A phenylalanine on a strand of the target, NADH dehydrogenase [ubiquinone] 1 alpha subcomplex assembly factor 3 from Tremellomycetes, marked the site covered by a 70-residue minibinder. None of the binders was made or assayed, so all structures and binding effects are computed.

Target sequence: MLRTQLARSLRAATARPLAARAFHTTPATRLQNLFETPENPPLSVHKLTDKGFILSDGLVVPGGAIFAEGKVFLWDVDPPRGDGSQGIDKAWAGWGVERFAVFERLVPRPEILLFGTGARVIPAPPEIRDYISSLGIQLDIMDTRNAASTYNLLFEEGRTVSAALCPLLPVDPRTGGPRSA

Starting binder: MRRFKVSSDHPAFKLDPVPAEEDDGGHIRWPTPAGRSIRLPDINDEGIVTILRIDRDGELHEIELKVEEV

In silico complex, binder last:
Amino acid sequence: MLRTQLARSLRAATARPLAARAFHTTPATRLQNLFETPENPPLSVHKLTDKGFILSDGLVVPGGAIFAEGKVFLWDVDPPRGDGSQGIDKAWAGWGVERFAVFERLVPRPEILLFGTGARVIPAPPEIRDYISSLGIQLDIMDTRNAASTYNLLFEEGRTVSAALCPLLPVDPRTGGPRSA
Amino acid sequence: MRRFKVSSDHPAFKLDPVPAEEDDGGHIRWPTPAGRSIRLPDINDEGIVTILRIDRDGELHEIELKVEEV
């Protein structure tokens, strides 16, 4: 009994220490990547294509993308459907908060999340807005072009900002081609 | 112009070997409509580059792409 509880305590302690402390002390300064890593230039969105993004160094990213912690994540989502005129439930069919679960794991979490909803702005359902707010993140919703431009501006200003950008069209991020079925 | 093959055995991102070519910008690009690319400096000494993917269920995967010059 006692040895089992001690082993669980030791395992829990070893599971947390360096990673949690490193995340806690992550610098908040806006320009460290810009000035301290010449081989790793800051990632910004240079061009929005109908199927994804081209970044400031020419990297092509198919499909949706999340920009966080100076990294780009391939985000396997389709834009919400239509323009929202047939109701937000139909536009956001298939969407859940799990698609944003990565933001629970970021340390530090961004102050602002810019959410690009595709070709047009479509207001997010309350479940998504409430989830992001529960993480202490200010959610700003706009079309993907405006979200990318705003991200570039705020990132260059040194704000702790992330972007979650839907593509303009459904795209398979594995191939960069049309999404099958 | 250098030529490559790119593949992945990762179950969540299975990719049979596809041909790819170096472009003028120091990237490797294979022929798809979207023009997916890889930065040459990101390829490690074992010919591997890691990309980050969040799947449709919100799960994060680190996908190791194998890159071989041909």
């Amino acid at each position: 009994m006692l040895r089992t509880q001690l082993a669980r305590s030791l395992r829990a302690a070893t599971a947390r220490p360096l990673a949690a402390r490193a995340f806690h002390t992550t610098p908040a300064t806006r320009l460290q990547n810009l000035f301290e890593t010449p081989e790793n230039p800051p990632l910004s969105v240079h061009k929005l294509t109908d199927k994804g993004f081209i970044l400031s160094d020419g990297l092509v990213v198919p499909g949706g993308a999340i920009f966080a912690e100076g990294k780009v994540f391939l985000w396997d989502v389709d834009p919400p459907r239509g323009d929202g005129s047939q109701g937000i439930d139909k536009a956001w069919a298939g969407w859940g908060v799990e698609r944003f679960a990565v933001f629970e794991r970021l340390v530090p979490r961004p102050e602002i999340l810019l959410f690009g909803t595709g070709a047009r702005v479509i207001p997010a359902p309350p479940e998504i807005r409430d989830y992001i707010s529960s993480l202490g993140i200010q959610l700003d919703i706009m079309d993907t072009r405006n979200a990318a431009s705003t991200y570039n501006l705020l990132f260059e200003e040194g704000r702790t900002v992330s972007a979650a950008l839907c593509p303009l069209l459904p795209v398979d991020p594995r191939t960069g081609g049309p999404r099958s079925a | 112009m250098r030529r490559f093959k790119v593949s992945s055995d990762h179950p969540a991102f299975k990719l049979d070997p596809v041909p790819a070519e170096e472009d003028d910008g120091g990237h490797i690009r294979w022929p798809t409509p979207a023009g997916r690319s890889i930065r040459l400096p990101d390829i490690n000494d074992e010919g591997i580059v890691t990309i980050l993917r969040i799947d449709r269920d919100g799960e994060l995967h680190e996908i190791e792409l194998k890159v071989e010059e041909v």

That phenylalanine, Phe73, lay in the target strand that paired with the binder segment from Leu52 to Ile54. Other binder residues reached the target's Asp57 to Pro62 stretch and its Pro173 to Arg179 loop. Each variant carried one swap in the binder and was compared with the reference, the best design up to that point.

The first variant had glutamate in place of Arg36, a strand residue that rested against the target's Pro62 and Leu74. This sequence was predicted to bind more loosely. Glu36 only grazed the target's Thr49 and Lys51, and the binder shifted, losing contacts at His27 and Ala34. A short, charged side chain probably suited the nonpolar patch poorly.

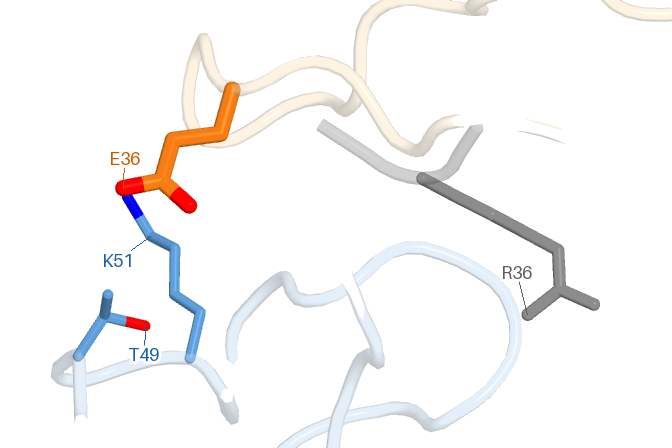
Glutamate (orange) in place of Arg36 (gray) near target Thr49 and Lys51 (blue), with the old binder overlaid on the new pose. Dashes in these pictures mark polar contacts in a single prediction; the text counts only contacts that most of the models share.

Methionine in place of Arg36 altered the same contact with the target's Pro62 and Leu74. The modelled interaction gained strength, and this variant became the reference. Met36 touched both residues, while binder His27 added contacts with the target's Asp57 and Leu59 backbone. Methionine likely covered the patch without the cost of partly burying a charge.

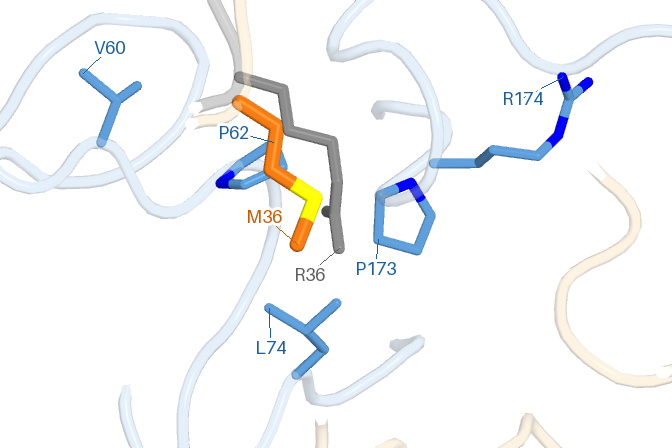
Methionine in place of Arg36, with target Pro62 and Leu74.

Glutamine in place of Arg39 changed a strand residue that formed a salt bridge with the target's Asp57 and lay against Pro41 and Leu59. Predicted binding trailed that of the reference by a wide margin. Gln39 scarcely reached Asp57, the pose moved, and binder His27 lost its new contacts. The charge pair appeared to anchor this side of the interface.

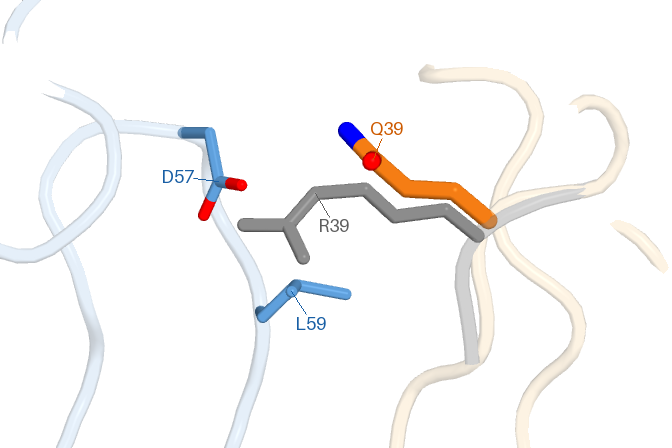
Glutamine in place of Arg39 near target Asp57 and Leu59, with the old binder overlaid on the new pose.

Tyrosine in place of Arg53 altered the paired strand, where arginine contacted the target's Leu74 and formed a salt bridge with Asp76. The sequence was predicted to bind more tightly and became the reference. Tyr53 lay against both residues and hydrogen-bonded to Asp76, which gained a salt bridge with binder Arg56, although binder His27 lost hydrogen bonds. The ring plausibly covered the leucine well while its hydroxyl satisfied the carboxylate.

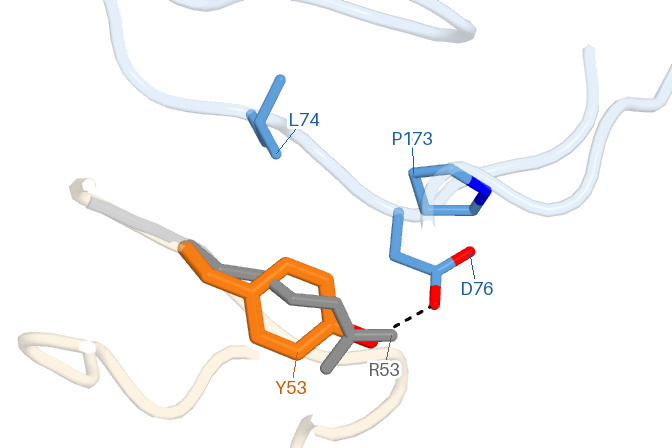
Tyrosine in place of Arg53, with target Leu74, Asp76 and Pro173.

The next variant had tyrosine in place of Leu52, which touched the target's Lys71 and Phe73 and paired through its backbone with Leu74. The computed interaction kept about the strength of the reference, which stood. Tyr52 made the same contacts, suggesting that either bulky side chain could serve.

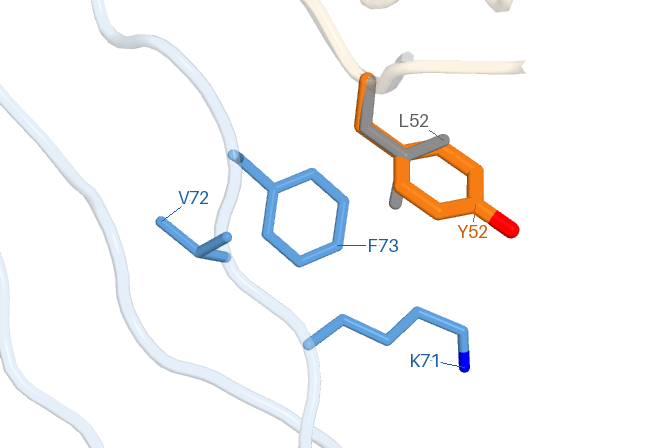
Tyrosine in place of Leu52, with target Lys71, Val72 and Phe73.

Tyrosine in place of the binder's Asp57 changed a loop residue that only brushed the target's Glu98. Predicted binding resembled that of the reference, and the swap was not kept. Tyrosine remained equally peripheral, which probably explained why charge and size mattered little.

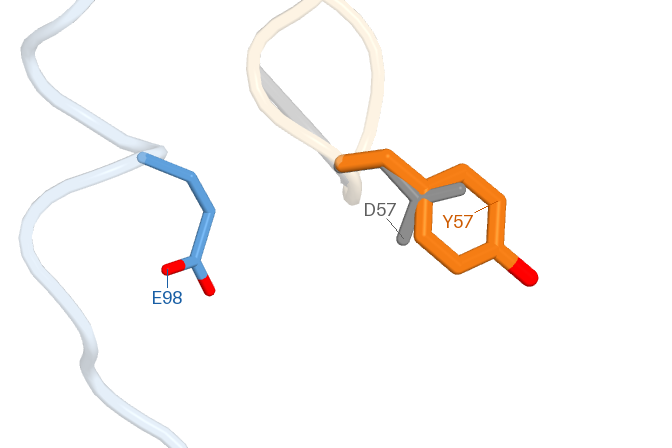
Tyrosine in place of binder Asp57, with target Glu98.

Leucine in place of Arg56 altered a loop residue that formed salt bridges with the target's Asp76 and Asp78 but also sat near its Arg99 and Arg179. The sequence bound with essentially unchanged tightness in the prediction and was set aside. Leu56 touched only Asp76, and binder His27 regained hydrogen bonds. Attraction and repulsion at the arginine may have roughly cancelled.

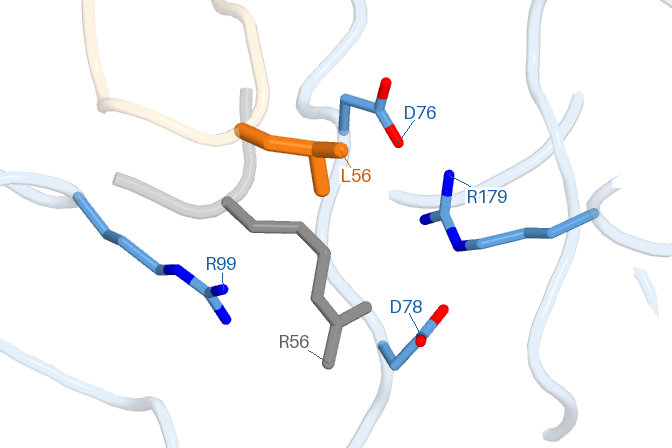
Leucine in place of Arg56, with target Asp76, Asp78, Arg99 and Arg179.

Proline in place of Lys14 changed a loop residue with a backbone hydrogen bond to the target's Arg174. The modelled interaction gained strength, making this variant the reference. Pro14 had no persistent target contact, but binder Tyr53 now reached Arg174 and His27 hydrogen-bonded to the target backbone at Asp57 and Leu59, while binder Thr32 lost a hydrogen bond. The effect seemed indirect, perhaps from a stiffer loop or one less positive charge near Arg174.

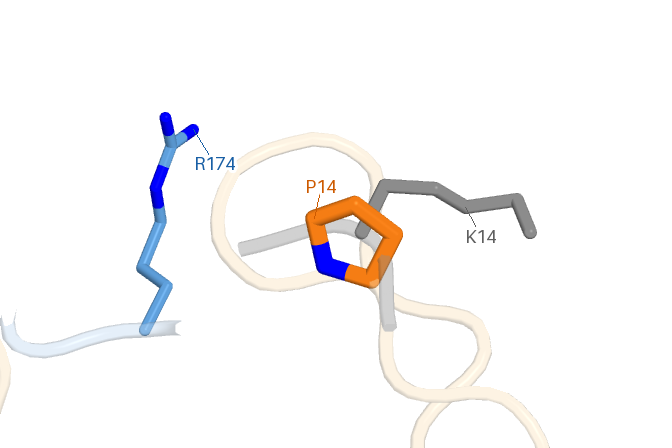
Proline in place of Lys14, with target Arg174.

Aspartate in place of Arg39 revisited the residue that paired with the target's Asp57 and leaned on Leu59. Computed binding fell far behind that of the reference. Asp39 still touched Leu59 but brought a like charge close to Asp57, and binder His27 lost contacts. Together with the glutamine variant, this pointed to a need for a long, positive side chain.

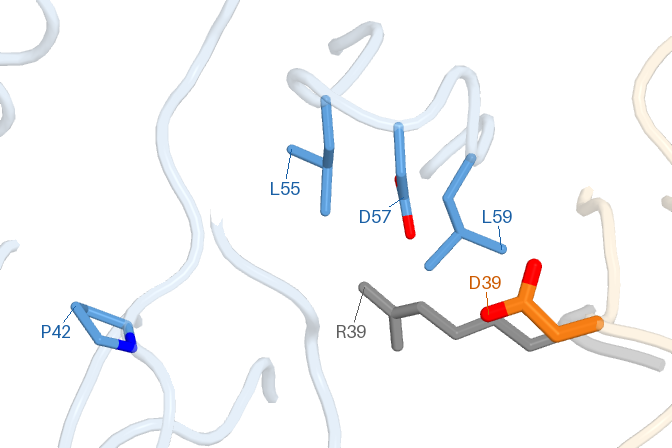
Aspartate in place of Arg39, with target Leu55, Asp57 and Leu59.

Histidine in place of Tyr53 changed the ring that contacted the target's Leu74 and Arg174 and hydrogen-bonded to Asp76. This sequence was predicted to bind more loosely. His53 made only glancing contact with Leu74, Asp76 and Pro173. The smaller ring apparently lacked the reach of both tyrosine and arginine.

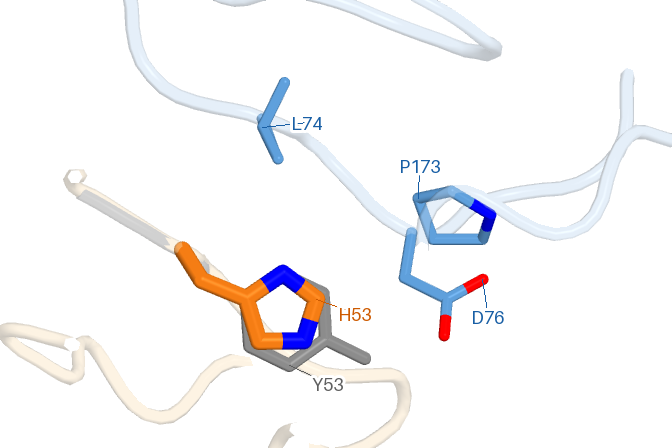
Histidine in place of Tyr53 near target Leu74, Asp76 and Pro173, with the old binder overlaid on the new pose.

Glutamine in place of Ile54 altered a strand residue seated against the target's Phe73, Trp75 and Val102. The modelled interaction lost strength against the reference. Gln54 kept the backbone pairing and the Trp75 contact, and hydrogen-bonded to the target backbone at Glu98 and Arg99, but left Phe73 and Val102. The polar bonds probably could not repay the lost hydrophobic packing.

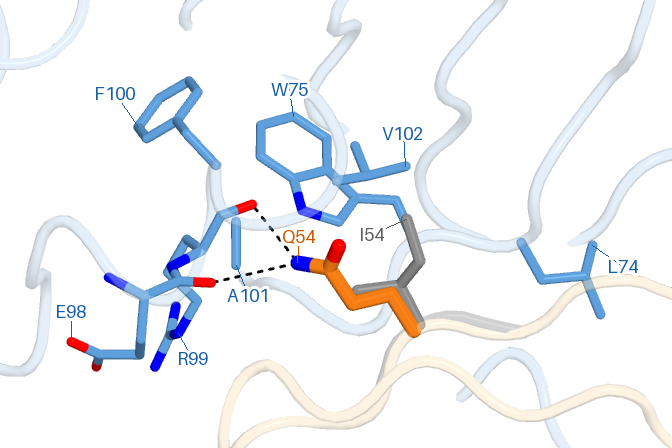
Glutamine in place of Ile54, with target Trp75, Glu98, Arg99 and Val102.

Histidine in place of Arg29 changed a strand residue that skimmed the target's Gly58 and Val60. Predicted binding resembled that of the reference, which was retained. His29 made no lasting contact, consistent with a position that contributed little.

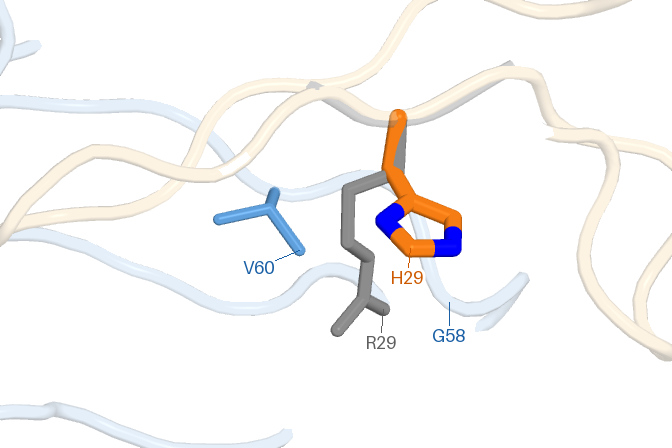
Histidine in place of Arg29, with target Gly58 and Val60.

Another variant had valine in place of Pro33, a loop residue lying against the target's Gly176 and Gly177. It was predicted to bind more loosely. Val33 touched Thr175 instead, and neighboring binder Ala34 lost its contact with Lys51 and its backbone hydrogen bond with Gly176. Proline likely held the binder loop in a shape that matched the target's.

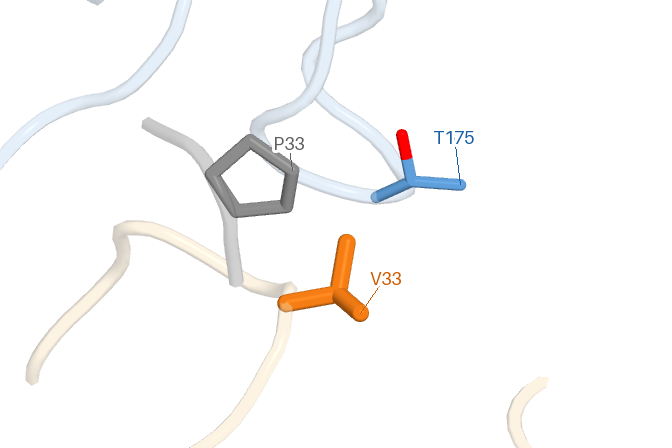
Valine in place of Pro33 near target Thr175, with the old binder overlaid on the new pose.

Tyrosine in place of His27 altered a strand residue that lay along the target's Asp57, Gly58 and Leu59 and hydrogen-bonded to the backbone there. The computed interaction was weaker than that of the reference. Tyr27 kept the bond to Asp57 but not that to Leu59, and binder Pro33, Ala34 and Tyr53 lost contacts with the target's distant loop. Histidine's compact ring, with two nitrogens, probably fitted this turn better.

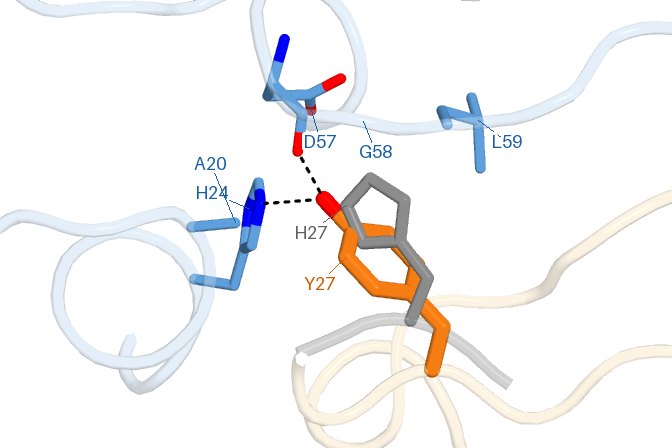
Tyrosine in place of His27, with target Asp57, Gly58 and Leu59.

Glycine in place of Asp55 changed a strand residue at the fringe of the target's Asp76. Modelled binding was close to that of the reference, and the swap was dropped. Gly55 stayed marginal, suggesting that the side chain was dispensable. A new salt bridge between binder Glu59 and target Arg105 brought no evident benefit.

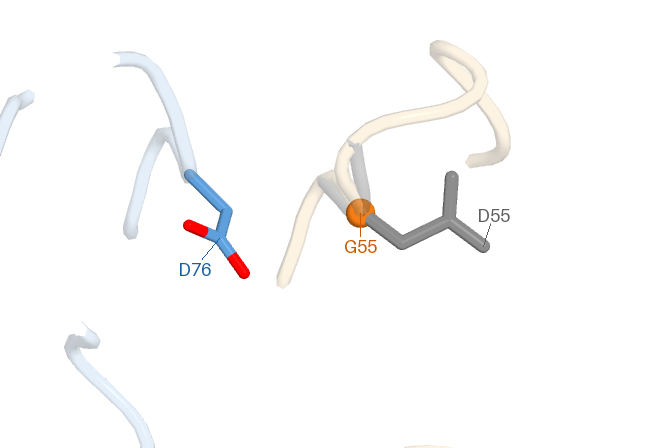
Glycine in place of Asp55, with target Asp76.

Tyrosine in place of Phe13 altered a loop residue resting on the target's Leu74 and Arg174. The sequence was predicted to bind more loosely. Tyr13 kept those contacts and hydrogen-bonded to the backbone of Pro173, but the pose shifted and binder His27, Pro33 and Ala34 lost contacts. Accommodating the hydroxyl may have displaced the binder.

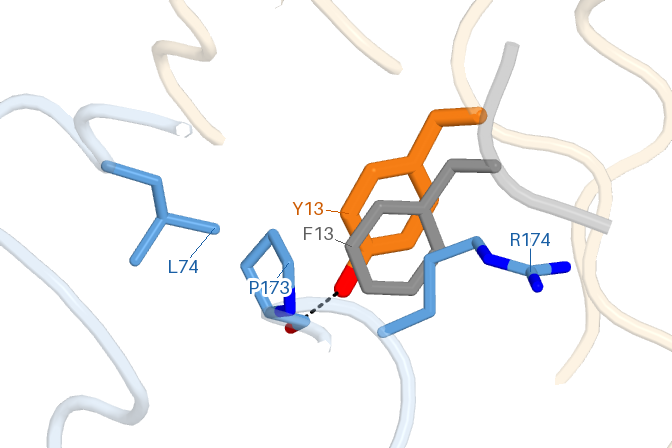
Tyrosine in place of Phe13, with target Leu74, Pro173 and Arg174.

The best design overall carried methionine in place of Arg36, tyrosine in place of Arg53 and proline in place of Lys14. Its interface was modelled with confidence, and its predicted binding far surpassed that of the starting binder.

Final binder: MRRFKVSSDHPAFPLDPVPAEEDDGGHIRWPTPAGMSIRLPDINDEGIVTILYIDRDGELHEIELKVEEV

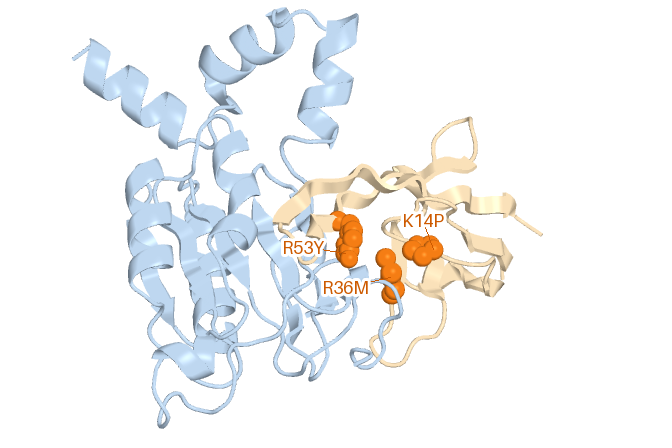
The final complex, with the target pale blue, the binder pale orange and the side chains that differ from the start as orange spheres.

Overall, the predictions favored a binder strand paired with the target's Leu74 and Asp76, with hydrophobic Ile54 against Phe73, Trp75 and Val102, leucine or tyrosine at 52, and Tyr53 spanning Leu74 and Asp76. At the target's Asp57, they favored a salt bridge from binder Arg39, with His27 bonding to the adjacent backbone. The patch at the target's Pro62 preferred uncharged Met36, and the loop around its Arg174 was best matched by binder Phe13, Pro14 and Pro33. Binder positions 29, 55, 56 and 57 tolerated the swaps tried.

The predictions argued against losing the positive charge at binder position 39, an acid at 36, a polar side chain at 54, a smaller ring at 53, valine at 33 and tyrosine at 13 or 27. They did not favor an added hydrogen bond where it came at the expense of hydrophobic packing or the existing fit.